The surface this nanobody covers is a small patch of helix and loop, where nonpolar side chains lie among charged and polar ones. It belongs to a helix-turn-helix transcriptional regulator from Gammaproteobacteria.

The target, possibly one domain of the full protein: MLTPLRKLREQQKVTINELSQAVGIDVGNLSRIERGLQRASFERAQRIADFFSKKISVMEIIYPEHRQ

The starting nanobody: QVQLVESGGGLVQAGGSLRLSCAASGLTSSLKTMAWFRRAPGKEREFVAAIIFAIGRTYYADSVKGRFTISRDHAKNTVSLQMNSLRPEDTAVYYCAASRDNLLSEAGRAELYDYWGQGTRVTVSA

Folding the sequences together gives this model.
């Protein structure tokens, strides 16, 4: 399933390696988070949301199954 | 709380090169995107190039692709614009701009930039 995070990252043409570098989360964890296979911690979700200038919320990252 | 100072402008013959620099000072740790815009006489300000600090991604206006290169110098929060193969239509005042956001695909939207320099004049003679 395409999570809101994965959709936004691909829309902005940011590679998963670039996002990993920018937010300090290894590619494996980030891949599982954006595929909905791993729950992001609040701290990690905050770093991701900050990178995208709050275009995606912390809650959308942690709970991708809740469409907004 | 952020000041941007451009340098490197001047007069150059068509086909020549110039390197512009923009030094940021003040509360610069919050800056995430820096860009160059330009305004030619009688025209509206237009986007030239931008760089996203966190990922090194650059964006260019079509009119300058392949001729201009934006880069971040080793000194943080300082960016340069290398302008090669200059043409008379590149004549403009060049402005440095900075944003506290990773603007990404929106880097060409001037209204999203928080800080602006006073500009440096570039004149390209035929």
């Amino acid at each position: 399933m395409l999570t809101p995070l994965r959709k936004l990252r691909e829309q902005q043409k940011v590679t998963i390696n670039e996002l990993s570098q920018a937010v300090g989360i290894d590619v494996g964890n980030l891949s599982r988070i954006e595929r909905g296979l791993q729950r992001a911690s609040f701290e990690r979700a905050q770093r991701i949301a900050d990178f995208f200038s709050k275009k995606i919320s912390v809650m959308e990252i942690i709970y991708p199954e809740h469409r907004q | 709380q952020v000041q941007l100072v451009e340098s490197g402008g001047g007069l150059v013959q068509a086909g020549g090169s110039l390197r512009l620099s923009c030094a940021a000072s003040g509360l610069t740790s919050s800056l995430k995107t820096m860009a160059w815009f330009r305004r030619a006489p009688g025209k509206e300000r237009e986007f030239v190039a931008a760089i996203i600090f966190a990922i090194g991604r650059t964006y260019y206006a079509d009119s300058v692709k392949g001729r201009f290169t934006i880069s971040r110098d080793h000194a943080k929060n300082t960016v340069s614009l290398q302008m090669n193969s200059l043409r008379p239509e590149d004549t403009a005042v060049y402005y440095c701009a900075a944003s506290r956001d990773n603007l990404l695909s929106e880097a060409g939207r001037a209204e999203l930039y928080d800080y602006w320099g006073q500009g440096t004049r570039v004149t390209v003679s035929a």

All structures here, and all verdicts on whether binding rises, falls or holds, are computed rather than measured. Numbering runs sequentially along each chain and follows no antibody scheme. Every change falls in the nanobody's binding loops, CDR1 to CDR3, and each variant is compared with the parent, the best design so far.

What happens on changing Ser105 to Leu in CDR3, where the serine hydrogen-bonds to the target's Gln12 through both side chain and backbone? Predicted binding is improved, and this variant becomes the parent. Leucine keeps the backbone bond and rests against Gln12, although the binder's Asn102 loses a backbone hydrogen bond to target Ser53. The added nonpolar contact probably outweighs the polar ones given up.

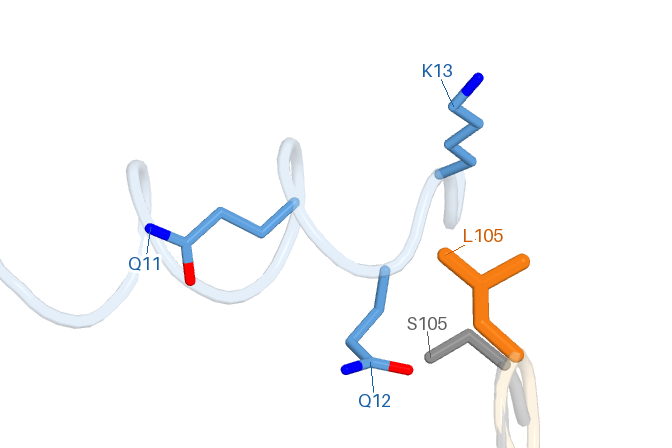
Ser105 to Leu, with the old side chain in gray, the new in orange, and target Gln11, Gln12 and Lys13 in blue. Each close-up shows one of several predicted models, with close polar atoms joined by dashes; the discussion ignores those that don't recur across predictions.

Phe53 in CDR2 makes no lasting contact with the target, so what comes of changing Phe53 to Trp? Computed binding goes down. Tryptophan finds no steady partner either, while the binder's Ile55 gains contact with target Ala22. The contacts do not explain the loss.

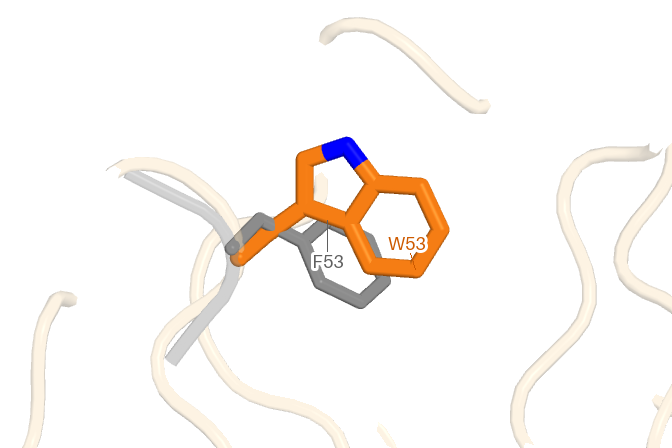
Phe53 to Trp, with no target residue near enough to draw.

How about Lys32 to Asn in CDR1, where the lysine only grazes the target's Asp50? This variant is a poorer predicted binder. Asparagine has no stable contact, though binder Ala54 settles against target Phe51 and Asn102 regains its bond to target Ser53. Losing a weak attraction between opposite charges may be the cost.

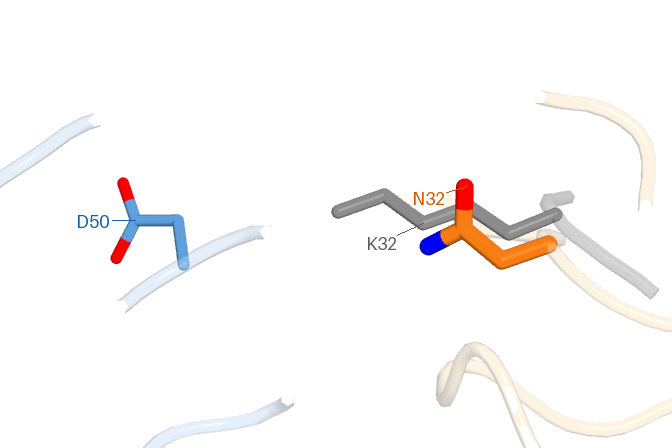
Lys32 to Asn, near target Asp50.

In CDR3, Asn102 lies against the target's Phe51 and hydrogen-bonds to its backbone, while Leu105 holds target Gln12. What follows from changing Asn102 to Asp and Leu105 to Phe? Predicted binding is greatly reduced, and no reliable bound arrangement emerges. Aspartate's side chain cannot donate a hydrogen bond to a backbone carbonyl, and phenylalanine may be too bulky, so either could be responsible.

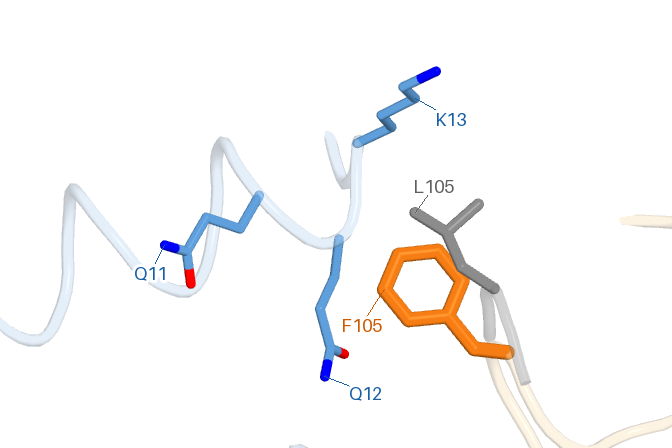
Leu105 to Phe, beside target Gln11, Gln12 and Lys13.

Arg57 in CDR2 forms a salt bridge with target Glu18 and a hydrogen bond to the backbone of target Lys13. Leu104 in CDR3 nestles among the target's Gln12, Val14, Phe51 and Phe52. How does Arg57 to Lys fare together with Leu104 to Asp? Computed binding falls steeply, leaving the nanobody's placement uncertain. Lysine preserves the positive charge, so the likelier cause is aspartate, whose charge is costly to bury among nonpolar groups.

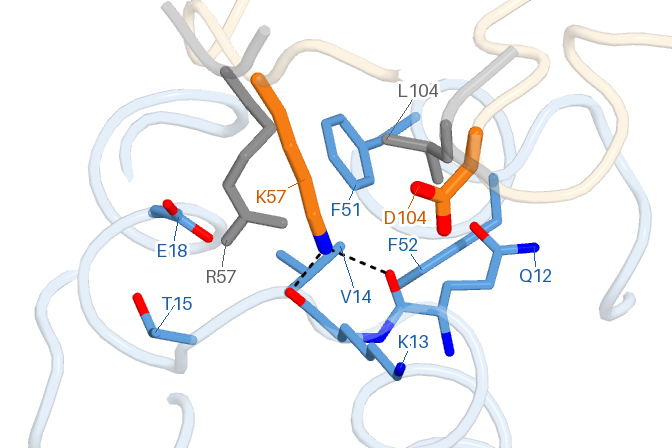
Leu104 to Asp and Arg57 to Lys, with target residues including Val14, Glu18, Phe51 and Phe52.

Ile55 in CDR2 leans on the target's Glu18 and Phe51. What does changing Ile55 to Leu, its isomer, do? It is predicted to diminish binding. Leucine touches the same residues, and binder Leu105 adds contact with target Lys13, so the contacts offer no clear cause. Perhaps isoleucine's branch near the backbone fits more snugly.

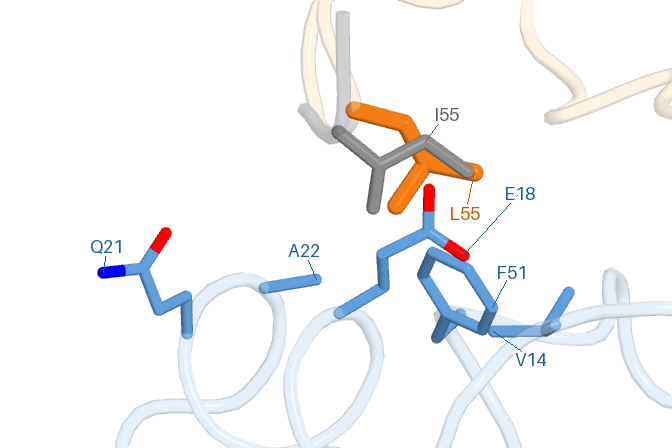
Ile55 to Leu, among target Val14, Glu18, Gln21, Ala22 and Phe51.

Arg57 pairs with target Glu18, and Asp101 in CDR3 sits against target Ser53. What is the effect of Arg57 to Leu with Asp101 to Ser? Predicted binding is reduced. Leucine touches Glu18 but loses the salt bridge and the bond to target Lys13, and serine only brushes Ser53. These losses seem to outweigh gains elsewhere, as Ile55 reaches target Ala22 and Asn102 bonds to Ser53.

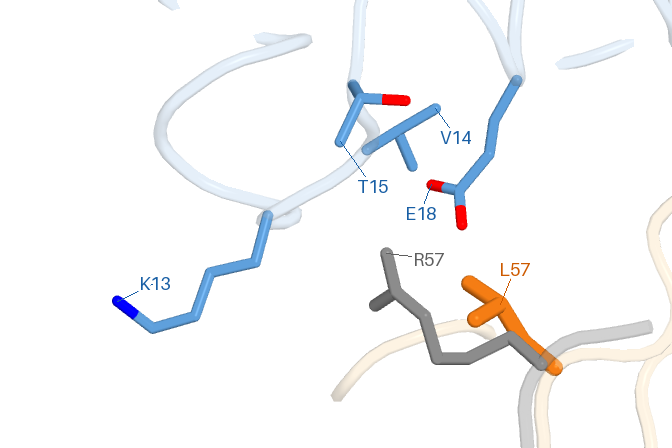
Arg57 to Leu, facing target Lys13, Val14, Thr15 and Glu18.

Leu104 occupies the target's nonpolar patch, and its CDR3 neighbor Glu106 forms a salt bridge with target Lys55. Where do Leu104 to Ile and Glu106 to Thr lead? The result is a much poorer predicted binder. Isoleucine still meets target Gln12, Val14 and Phe51 but misses Phe52, and threonine has no steady partner. Looser packing and the lost charge pair may both contribute.

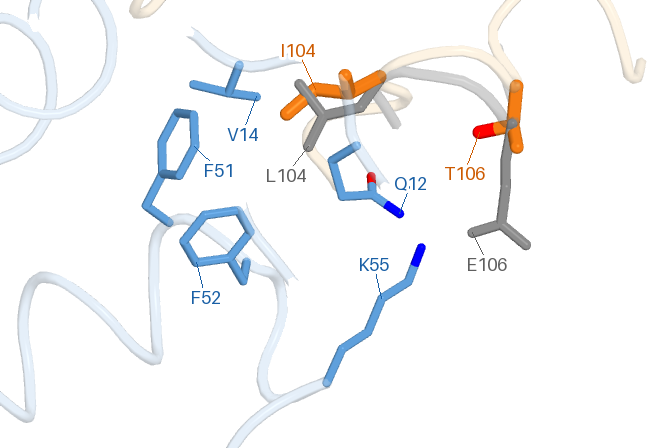
Leu104 to Ile and Glu106 to Thr, with target Gln12, Val14, Phe51, Phe52 and Lys55.

What of Arg57 to Asp alone, replacing the side chain that links the target's Glu18 and Lys13? Computed binding drops sharply, and the complex cannot be modelled with confidence. A negative charge where a positive one faced Glu18 plausibly turns attraction into repulsion.

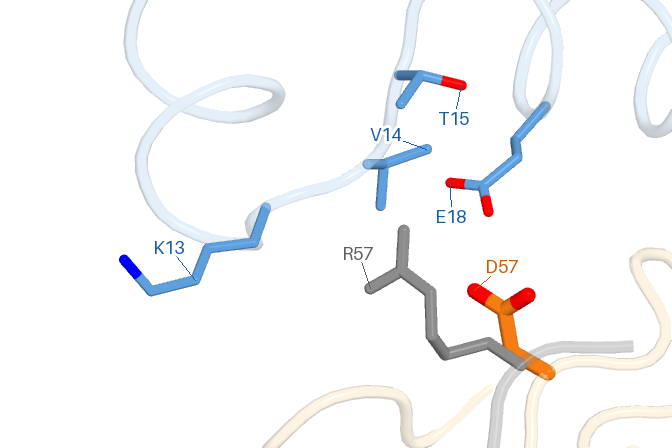
Arg57 to Asp, near target Lys13, Val14, Thr15 and Glu18.

Ala54 in CDR2 skims the target's Gln21, Ala22 and Phe51, while Asp101 touches target Ser53. How do Ala54 to Val and Asp101 to Glu play out? They are predicted to boost binding, and both are carried forward. Valine presses against Ala22 and Phe51, with its backbone hydrogen-bonded to Gln21, and glutamate adds a hydrogen bond to Ser53. Each larger side chain may close a gap, though their shares cannot be separated.

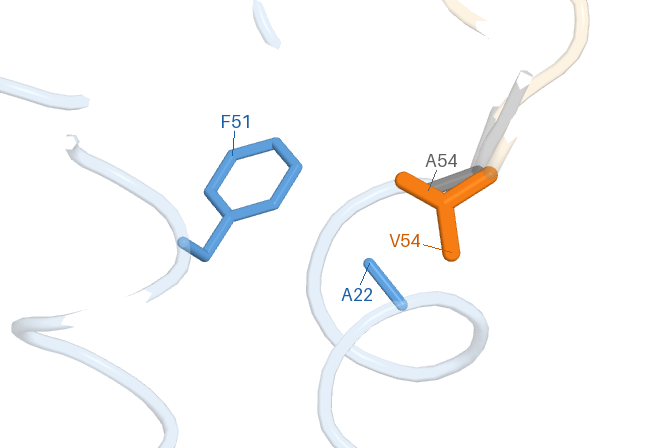
Ala54 to Val, beside target Ala22 and Phe51.

Phe53 still lacks a steady partner, and Arg57 still engages target Lys13 and Glu18. What results from Phe53 to Leu with Arg57 to Lys? Computed binding goes up, making this the parent. Leucine stays clear of the target, while lysine keeps arginine's interactions and also lies against Glu18. Binder Ile55 now reaches target Gln21 and Ala22, suggesting that CDR2 seats more closely through either change or both.

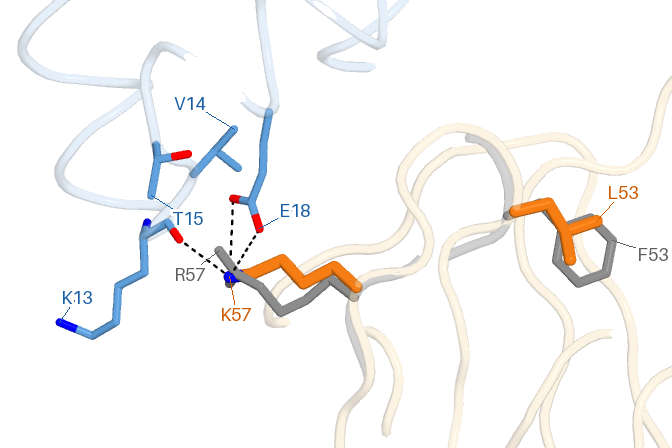
Arg57 to Lys and Phe53 to Leu, with target Lys13, Val14, Thr15 and Glu18.

With Val54 against target Ala22 and Phe51, and Glu106 paired with target Lys55, what do Val54 to Ala and Glu106 to Asp bring? Predicted binding is reduced. Alanine keeps the backbone bond to target Gln21 but gives up the nonpolar contacts, while aspartate retains the salt bridge. Lost packing is the more visible explanation, though the shorter acid may also matter.

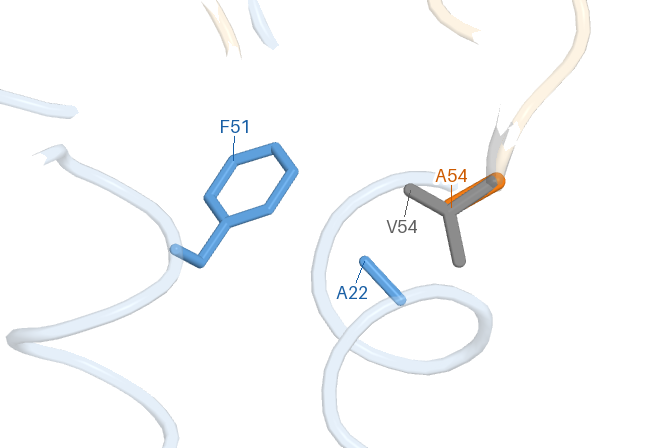
Val54 to Ala, beside target Ala22 and Phe51.

In this parent, Lys57 lies along target Glu18, and Leu105 covers target Gln12 and Lys13. How does a variant with Lys57 to Arg and Leu105 to Ala compare? It is a far poorer predicted binder. Arginine keeps the salt bridge and hydrogen bond without the close packing, alanine offers only a backbone bond to Gln12, and Ile55 loses target Gln21. Thinner contact from both loops probably adds up.

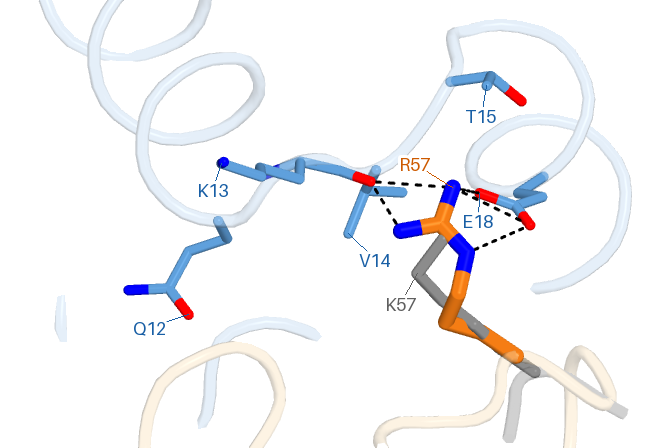
Lys57 to Arg, with target Gln12, Lys13, Val14, Thr15 and Glu18.

Asn102 bonds to the backbone of target Phe51, and Leu104 meets that same residue within the nonpolar patch. What happens with Asn102 to Tyr and Leu104 to Ser? Computed binding goes far down, with no trustworthy structure to inspect. Serine is probably too small and polar for the patch, and tyrosine may not fit where asparagine does.

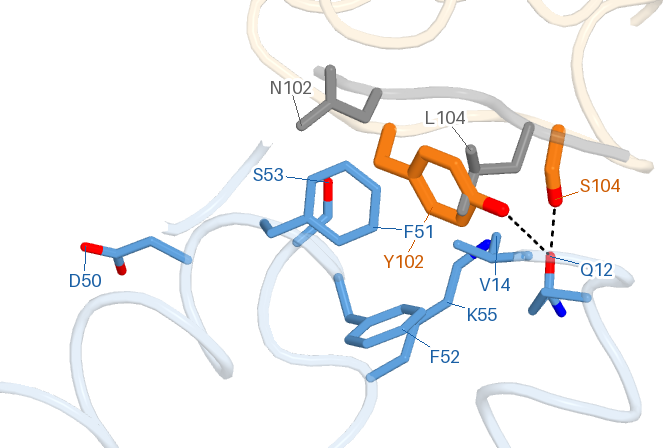
Asn102 to Tyr and Leu104 to Ser, with target residues including Val14, Phe51, Phe52 and Ser53.

Lys57 and Asn102 hydrogen-bond to the target's backbone at Lys13 and Phe51, respectively. What comes of Lys57 to Leu with Asn102 to Gly? The pair is predicted to diminish binding severely, and the nanobody finds no convincing position. Neither replacement can make those side-chain bonds, and leucine cannot pair with the charge of target Glu18, so both loops may lose their hold.

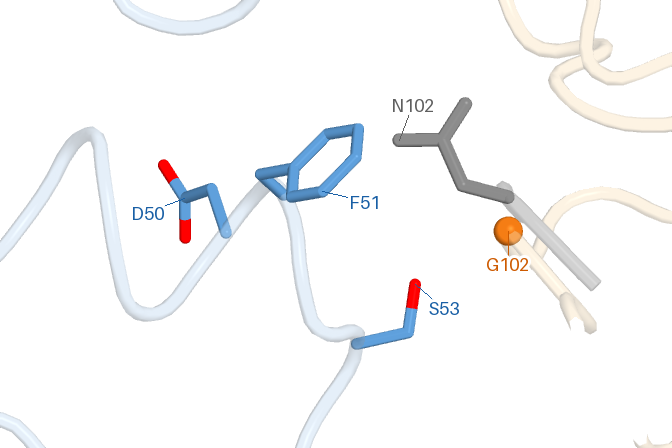
Asn102 to Gly, near target Asp50, Phe51 and Ser53.

Val54 and Leu104 both touch the target's Phe51, from different loops. What about Val54 to Gln and Leu104 to Phe? Predicted binding is greatly reduced. Glutamine contacts target Ala22 and bonds to its backbone but leaves Phe51 and Gln21, while phenylalanine retains leucine's partners. Ile55 also loses target Gln21, and Asn102 regains its bond to target Ser53. The larger side chains may shift the fit, since touching the same residues need not mean fitting them equally well.

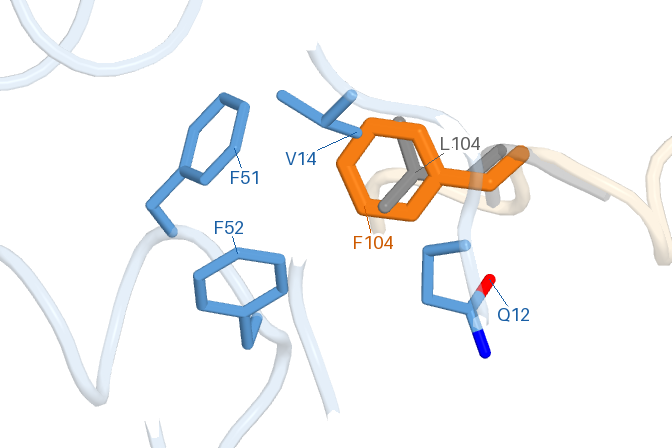
Leu104 to Phe, among target Gln12, Val14, Phe51 and Phe52.

How does the parent respond to Leu104 to Ser and Glu106 to Tyr, at the positions that meet the target's nonpolar patch and its Lys55? Computed binding plunges, and the bound arrangement is too uncertain to describe. Serine presumably leaves the patch uncovered, while tyrosine lacks the charge for a salt bridge.

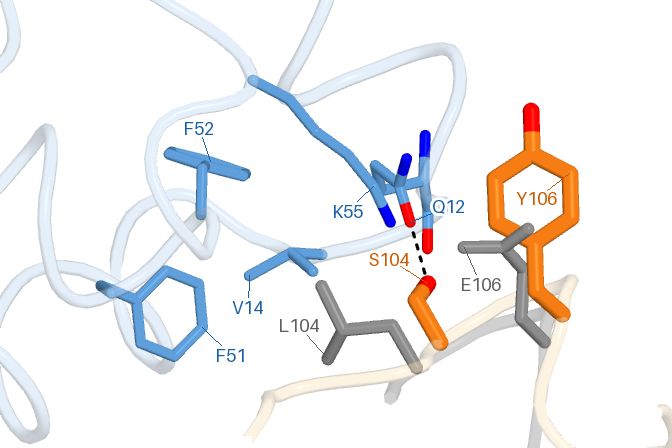
Leu104 to Ser and Glu106 to Tyr, with target Gln12, Val14, Phe51, Phe52 and Lys55.

The best design overall carries Phe53 to Leu, Ala54 to Val, Arg57 to Lys, Asp101 to Glu and Ser105 to Leu. It is a far better predicted binder than the starting nanobody, and its interface is modelled with confidence.

Its sequence: QVQLVESGGGLVQAGGSLRLSCAASGLTSSLKTMAWFRRAPGKEREFVAAIILVIGKTYYADSVKGRFTISRDHAKNTVSLQMNSLRPEDTAVYYCAASRENLLLEAGRAELYDYWGQGTRVTVSA

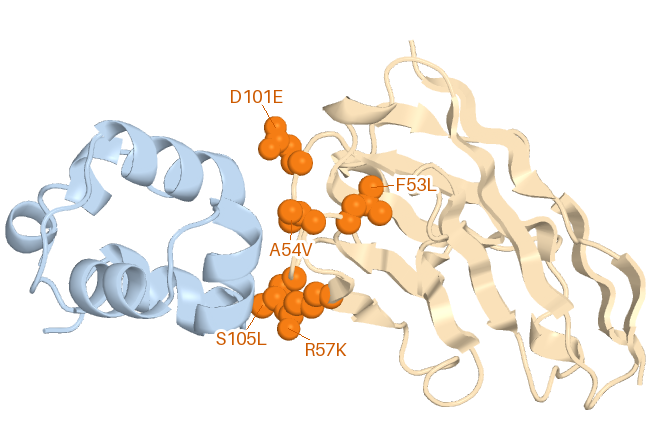
The final complex, with the target in pale blue, the binder in pale orange, and side chains that differ from the start as orange spheres.

Against this target, the predictions favor closely fitted aliphatic side chains. The binder's Leu104 covers target Gln12, Val14, Phe51 and Phe52, its Val54 and Ile55 meet target Ala22 and Phe51, and its Leu105 lies over target Gln12 and Lys13. Around these, they favor matched polar groups: a positive residue at 57, lysine in the best design, for target Glu18; Glu106 for target Lys55; Asn102 for the backbone of target Phe51; and Glu101 for target Ser53.

The predictions argue against an acid at binder position 57, leucine at 55, tryptophan at 53 and asparagine at 32. Every variant that replaces Asn102 or Leu104 is a much poorer predicted binder, so both look worth keeping, although each of those variants also carries another change.